Mutating a nanobody against a bacterial acylphosphatase

The target, acylphosphatase from a Spirochaetaceae bacterium: MDEKPVKAFTATVTGRVQGVGFRFSTQRKAKELGLSGFVQNRMDGAVRVVAEGNPEALSLLATWLSKGPPGAFVRNVHIENHQPHGSYNGFTVEF

The starting nanobody: QVQLVESGGGSVQAGGSLRLSCAASGQTSSIKLMGWFRQAPGKEREGVAALIPDLDIPYYADSVKGRFTVSLDNAKNTVYLQMNSLKPEDTALYYCAAARSASINKIRESDFDYWGQGTQVTVSA

In silico complex, binder last:
């Protein structure tokens, strides 16, 4: 098994992205990719995604976030890198 | 302040390849996104490719997808644009740009804070 450094980002997804199954679709995709972290709706209408794991998996998640599920219209994905939290157990939907 | 220096431009026949380089210096730790733009004569400057250095996440304009590859040498703070299968319509002045925040859905001029002087790419039929 190749050991690659764990990386982390927070993505802020804007557009018509709430009320379209975005959070649950993100959780499903992140689990498929083996990523940990969480997704939540923000009060300003954006979706926040915190993800940690393999850099290749993070890249795939970021690409997926730019499209989202059917019914979503993603205007922008803003990404901030940060140090891994290291304590997430799986990938959850947060409220 | 961040300074960006492009190199690698030149003339090539259609179907050929070129590799552009952009070396960043100064307060490079503030760079969260690096990108390439181009401007053909009489046209607006358009985004070509971009990369998030810390995560090595690339993305491309549709017109260059599959032909151009953006990559990073972290040790040198240098981003590259490998341009393959070049067409005459790729002829343009190519600019390197850098931003203090990463926005990956579109490659928009207004999202970039620092700009290079440009390097000319000319593709002859």
């Amino acid at each position: 098994m190749d050991e690659k450094p764990v990386k982390a980002f927070t993505a802020t997804v804007t557009g018509r992205v709430q009320g379209v199954g975005f959070r649950f679709s993100t959780q499903r995709k992140a689990k498929e990719l083996g990523l940990s972290g969480f997704v939540q709706n923000r009060m300003d209408g954006a979706v926040r995604v915190v993800a940690e794991g393999n850099p290749e998996a993070l890249s795939l998640l970021a690409t997926w976030l730019s499209k989202g599920p059917p019914g979503a219209f993603v205007r922008n994905v803003h990404i901030e890198n940060h140090q891994p939290h290291g304590s997430y157990n799986g990938f959850t939907v947060e409220f | 302040q961040v300074q960006l220096v492009e190199s690698g431009g030149g003339s090539v026949q259609a179907g050929g390849s070129l590799r552009l380089s952009c070396a960043a210096s100064g307060q490079t730790s503030s760079i969260k996104l690096m990108g390439w733009f181009r401007q053909a004569p009489g046209k607006e400057r358009e985004g070509v490719a971009a990369l998030i250095p810390d995560l090595d996440i690339p993305y491309y304009a549709d017109s260059v997808k599959g032909r151009f590859t953006v990559s990073l040498d972290n040790a040198k703070n240098t981003v590259y644009l490998q341009m393959n299968s070049l067409k005459p319509e790729d002829t343009a002045l190519y600019y390197c740009a850098a931003a203090r925040s990463a926005s990956i859905n579109k490659i928009r001029e207004s999202d970039f804070d620092y700009w290079g002087q440009g390097t000319q790419v000319t593709v002859s039929a």

The target site comprises a helix (Pro55 to Ser66), a loop residue (Val74) and two strands (Lys7 to Phe9, Arg75 to Asn81). All structures and binding effects here are model predictions, not experimental findings. The starting nanobody has no reliable pose, so its contacts are unknown. Each trial mutates the best design so far, numbered sequentially along the chain.

Trial 1 changes leucine 55 to isoleucine in CDR2, with serine 101 to tyrosine and isoleucine 104 to tryptophan in CDR3. Would this disrupt binding?

Result: Yes, predicted binding worsens. Despite the added aromatic surface, no dependable pose emerges.

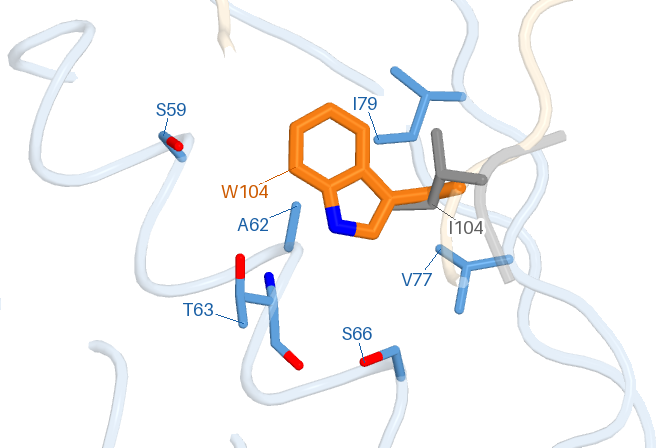
Isoleucine 104 to tryptophan near target Ala62, Thr63 and Val77, with the old side chain gray, the new orange and target residues blue. Here and below, any dashes link polar atoms that lie close in one sampled model; the text follows the consensus of the predictions, so the two can differ.

Trial 2 changes aspartate 54 to asparagine in CDR2, with serine 103 to histidine and asparagine 105 to serine in CDR3. Would the variant bind weaker or stronger?

Result: Weaker, the model suggests. These polar swaps leave the pose unresolved.

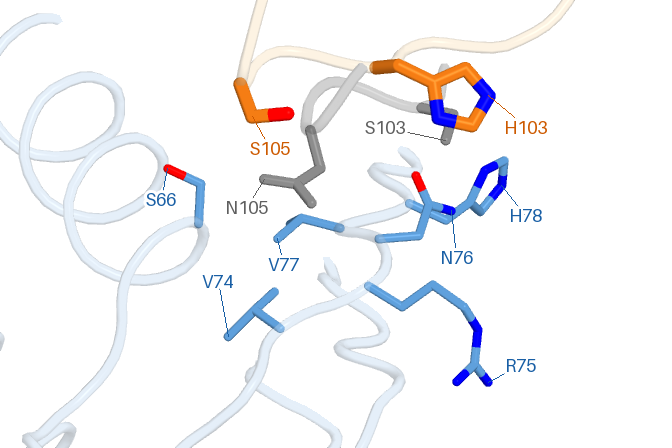
Asparagine 105 to serine and serine 103 to histidine, with target Asn76, Val77 and His78.

Trial 3 changes leucine 55 to phenylalanine and serine 101 to isoleucine. Is the pair expected to enhance or reduce affinity?

Result: Expected to reduce it. Both side chains grow, but there are no trustworthy contacts to explain the loss.

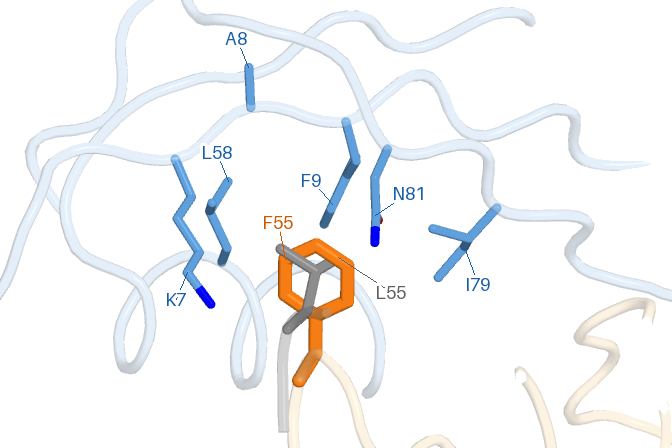
Leucine 55 to phenylalanine, with target Lys7, Phe9 and Asn81.

Trial 4 changes isoleucine 57 to phenylalanine in CDR2, with alanine 102 to valine and arginine 108 to lysine in CDR3. Should the variant keep, gain or lose binding?

Result: It is predicted to lose binding. With two larger hydrophobic side chains, its placement remains uncertain.

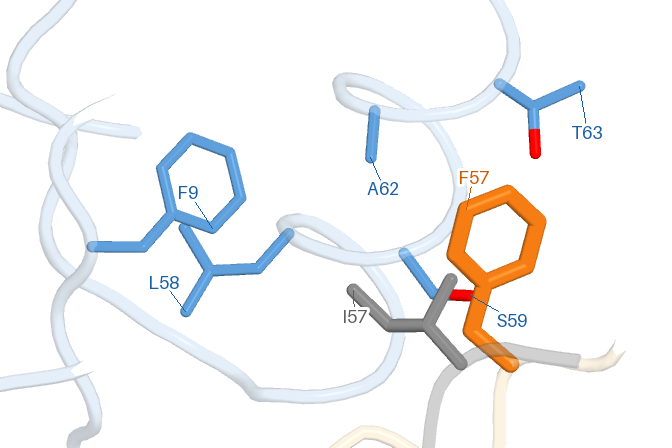
Isoleucine 57 to phenylalanine, with target Phe9, Leu58 and Ser59.

Trial 5 changes isoleucine 52 to alanine in CDR2, serine 103 to asparagine and isoleucine 104 to methionine. What is the call: keep, cut or indifferent?

Result: Cut; modelled binding worsens, again without a settled pose to show why.

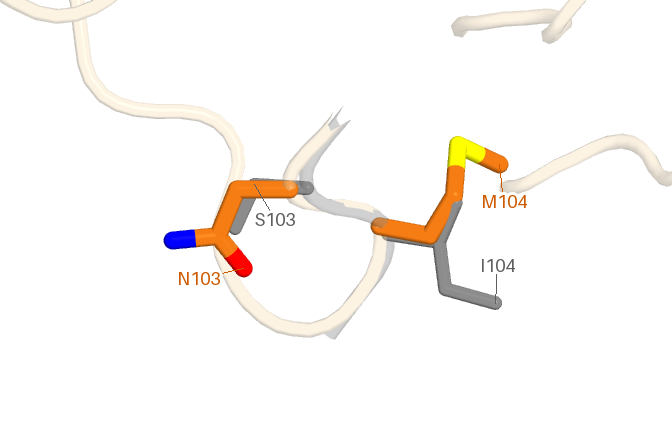
Isoleucine 104 to methionine and serine 103 to asparagine, with the old binder laid onto the new pose and no target residue close enough to draw.

Trial 6 changes isoleucine 104 to leucine and asparagine 105 to aspartate. Would this disrupt binding?

Result: Yes, predicted binding falls. Reshaping one side chain and charging its neighbour yields no clear pose, so the starting design stays.

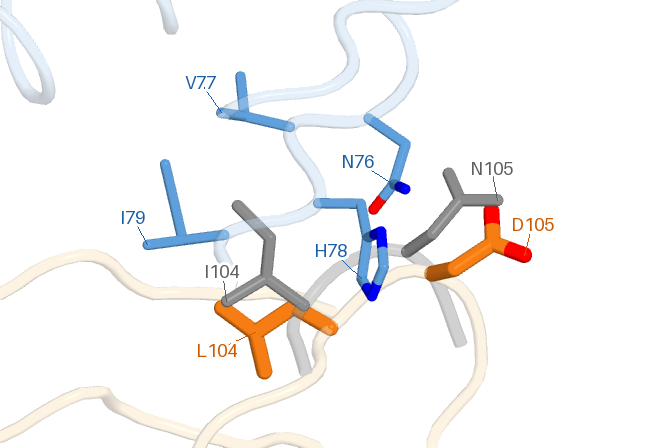
Isoleucine 104 to leucine and asparagine 105 to aspartate near target Asn76 to Ile79, with the old binder laid onto the new pose.

Trial 7 changes threonine 28 to isoleucine in CDR1, serine 103 to isoleucine and isoleucine 104 to tryptophan. Would the variant bind weaker or stronger?

Result: Stronger, by prediction, and all three mutations carry forward. A credible pose appears, though binder Ile28 makes no consistent contact. Binder Ile103 rests against target Asn76 and His78. Binder Trp104 touches target Ser59, Ala62, Thr63, Val77 and Ile79, hydrogen bonds to Thr63 and pairs backbones with Val77.

The broad ring plausibly bridges helix and strand, while the branched isoleucine suits an extended backbone. Tryptophan also appears in trial 1, however, so it cannot take sole credit.

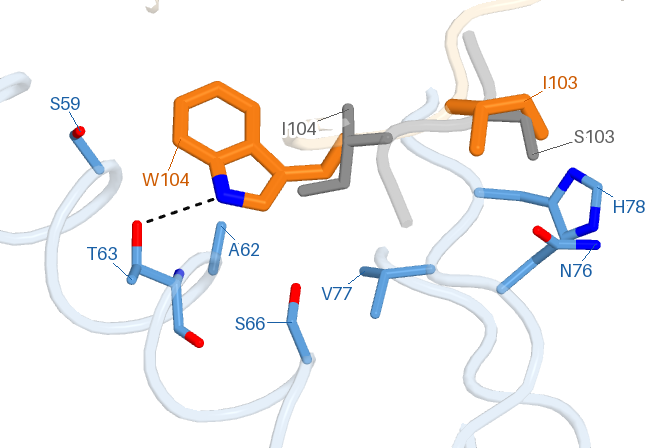
Isoleucine 104 to tryptophan and serine 103 to isoleucine, with target Ala62, Thr63 and Asn76 to His78.

Trial 8 changes aspartate 54 to glutamate and alanine 102 to glycine. The aspartate touches and hydrogen bonds to target Asn81, and the alanine pairs backbones with target Ile79. Is this expected to enhance or reduce affinity?

Result: Expected to reduce it, and the pose becomes uncertain. Glutamate may overreach its partner, or flexible glycine may loosen the strand pairing.

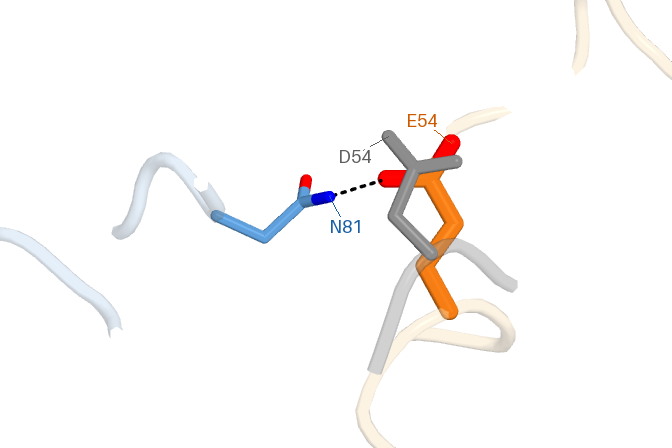
Aspartate 54 to glutamate, with target Asn81.

Trial 9 changes isoleucine 52 to leucine and isoleucine 57 to aspartate. The old residues touch target Ile79 and Ser59, respectively. Should the variant keep, gain or lose binding?

Result: A large loss is predicted, with no reliable pose. Burying a charge against the helix may be costly, though leucine's different branching could also matter.

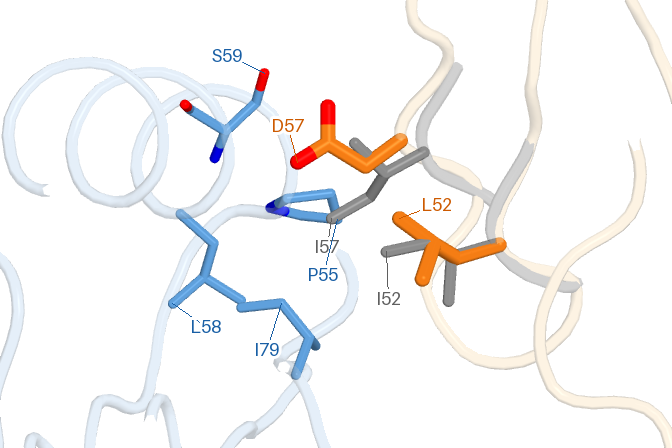
Isoleucine 57 to aspartate and isoleucine 52 to leucine, laid onto the earlier pose near target Leu58, Ser59 and Ile79.

Trial 10 changes alanine 102 to glutamine and tryptophan 104 to valine. Both old residues bond to the target strand's backbone, and the tryptophan also reaches the helix. Keep, cut or indifferent?

Result: Cut; modelled binding worsens sharply and the pose is lost. Valine is probably too short to span the same surface, and glutamine may crowd the strand.

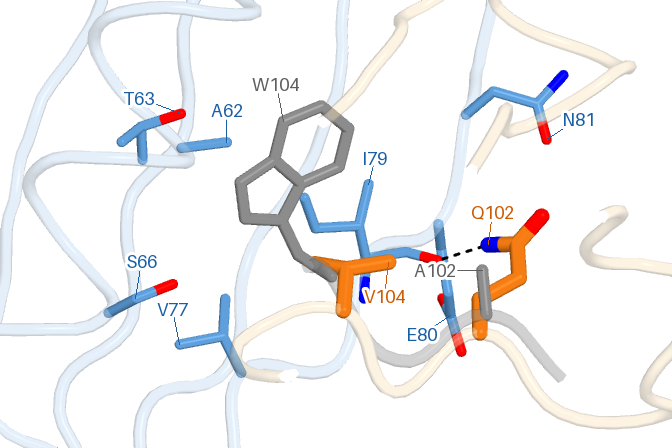
Tryptophan 104 to valine and alanine 102 to glutamine, with target Ala62, Val77 and Ile79.

Trial 11 changes isoleucine 57 to arginine and arginine 108 to proline. The isoleucine touches target Ser59, and the old arginine hydrogen bonds to target Asn76. Would this disrupt binding?

Result: Yes, severely, the model predicts, leaving no dependable pose. Position 57 may tolerate neither charge, and proline could distort CDR3.

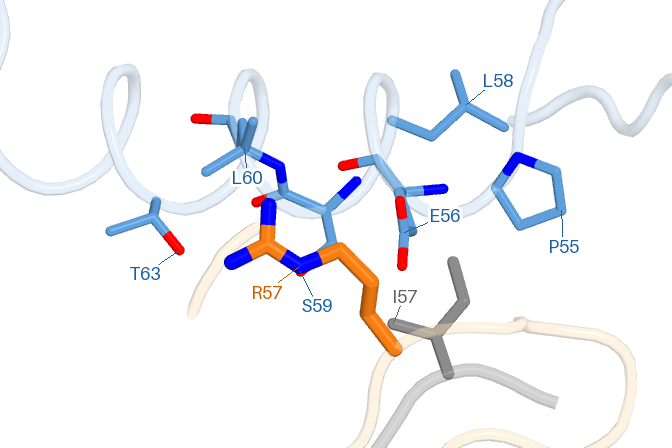
Isoleucine 57 to arginine, laid onto the earlier pose near target Pro55, Leu58 and Ser59.

Trial 12 changes aspartate 54 to asparagine and serine 101 to tyrosine. The aspartate bonds to target Asn81, while the serine has no regular partner. Would the variant bind weaker or stronger?

Result: Stronger, by prediction, and both mutations carry forward. Binder Asn54 trades the Asn81 contact for a backbone hydrogen bond with target Lys7, and binder Tyr101 makes no lasting contact. These contacts hardly explain the gain. Each mutation appears earlier in a losing combination, so context probably matters.

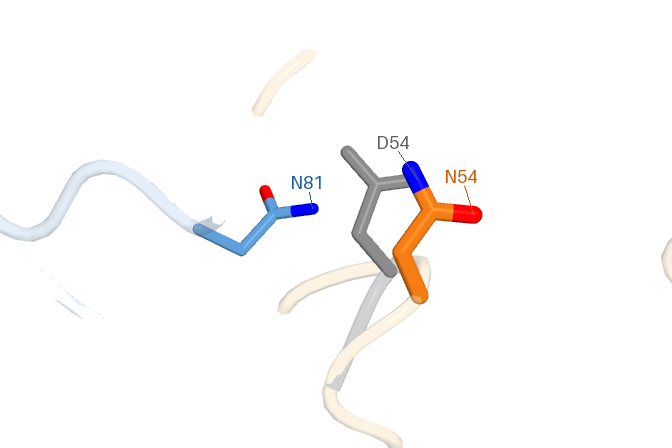
Aspartate 54 to asparagine, with target Asn81.

Trial 13 changes leucine 55 to methionine and tryptophan 104 to serine. The leucine lies against target Phe9 and Asn81, and the tryptophan against target Ser59, Ala62, Thr63 and Val77. Is this expected to enhance or reduce affinity?

Result: Expected to reduce it greatly, with no settled pose. Serine probably leaves the ring's space empty, though flexible methionine may share the blame.

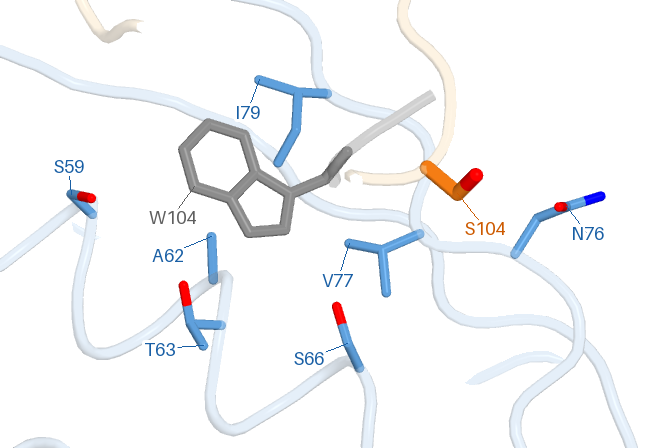
Tryptophan 104 to serine, laid onto the earlier pose near target Ala62, Thr63 and Val77.

Trial 14 changes leucine 55 to isoleucine, tyrosine 59 to tryptophan in CDR2 and aspartate 111 to asparagine in CDR3. Only the leucine consistently touches the target, at Phe9 and Asn81. Should the variant keep, gain or lose binding?

Result: A large gain is predicted, and all three carry forward. Binder Ile55 retains both contacts and adds target Lys7, while binder Trp59 and Asn111 have no steady partners.

Elsewhere, binder Ile57 reaches target Phe9, binder Pro58 forms a backbone hydrogen bond with target Ser59, and binder Tyr101 meets target His78. Binder Trp104 leaves target Ser59, and binder Arg108 loses its bond to target Asn76. The loops seem to settle more snugly, but no single mutation can be credited.

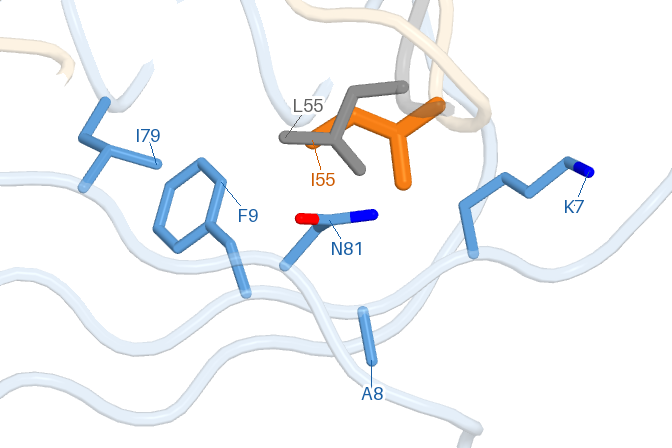
Leucine 55 to isoleucine, with target Lys7, Phe9 and Asn81.

Trial 15 changes isoleucine 55 to tyrosine, isoleucine 57 to methionine and isoleucine 103 to histidine. The first touches target Lys7, Phe9 and Asn81, the second Phe9, Leu58 and Ser59, and the third Asn76 and His78. Keep, cut or indifferent?

Result: Cut; modelled binding drops steeply and the pose becomes unreliable. Compact, branched side chains may fit here better than longer or more polar ones.

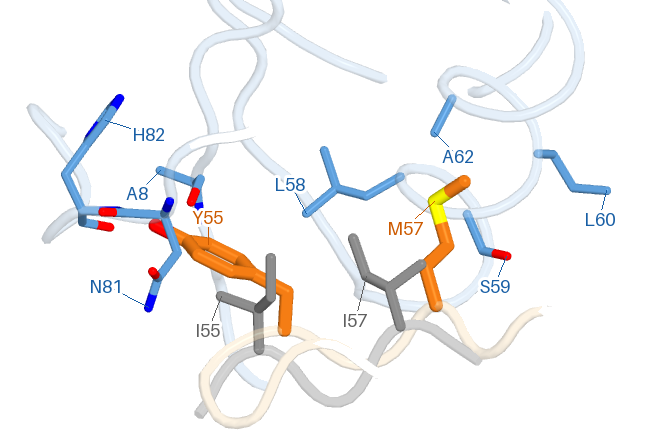
Isoleucine 55 to tyrosine and isoleucine 57 to methionine, laid onto the earlier pose near target Leu58, Ser59 and Asn81.

Trial 16 changes isoleucine 52 to glycine, isoleucine 57 to valine and tryptophan 104 to tyrosine. The first touches target Ile79, the second Phe9, Leu58 and Ser59, and the tryptophan Ala62, Val77 and Ile79. Would this disrupt binding?

Result: Yes, predicted binding falls heavily, with no clear pose. All three residues shrink, probably leaving gaps over the target's hydrophobic surface.

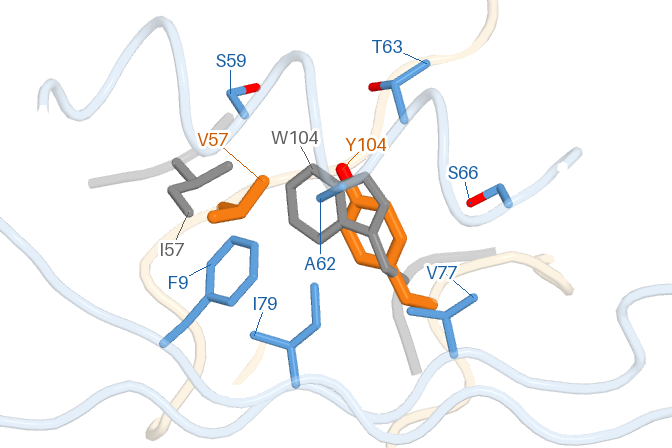
Tryptophan 104 to tyrosine and isoleucine 57 to valine, with target Phe9, Ala62 and Val77.

The best design overall comes from trial 14 and includes the mutations of trials 7 and 12. It has a confidently modelled interface and is predicted to bind far better than the start.

Its sequence: QVQLVESGGGSVQAGGSLRLSCAASGQISSIKLMGWFRQAPGKEREGVAALIPNIDIPWYADSVKGRFTVSLDNAKNTVYLQMNSLKPEDTALYYCAAARYAIWNKIRESNFDYWGQGTQVTVSA

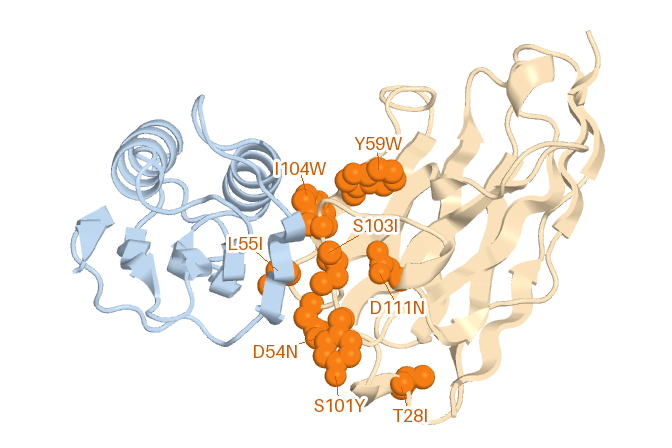
The final complex, with the target pale blue, the binder pale orange and side chains that differ from the start as orange spheres.

The predictions favor a CDR3 that runs along the target's strand, with binder Ala102 and Trp104 pairing backbones with target Ile79 and Val77. Position 104 appears to need tryptophan's broad ring over target Ala62, Val77 and Ile79. Binder Tyr101 and Ile103 supply nonpolar surface against target His78, while polar binder Asn105 and Lys106 hydrogen bond along target Arg75 to Val77.

In CDR2, the predictions favor isoleucines at 52, 55 and 57, covering target Ile79, Phe9 and Leu58, with binder Asn54 and Pro58 adding backbone hydrogen bonds. They disfavor charge at 57, smaller residues at 104, and glycine or glutamine at 102. Every trial combines mutations, so these preferences for individual positions remain inferences.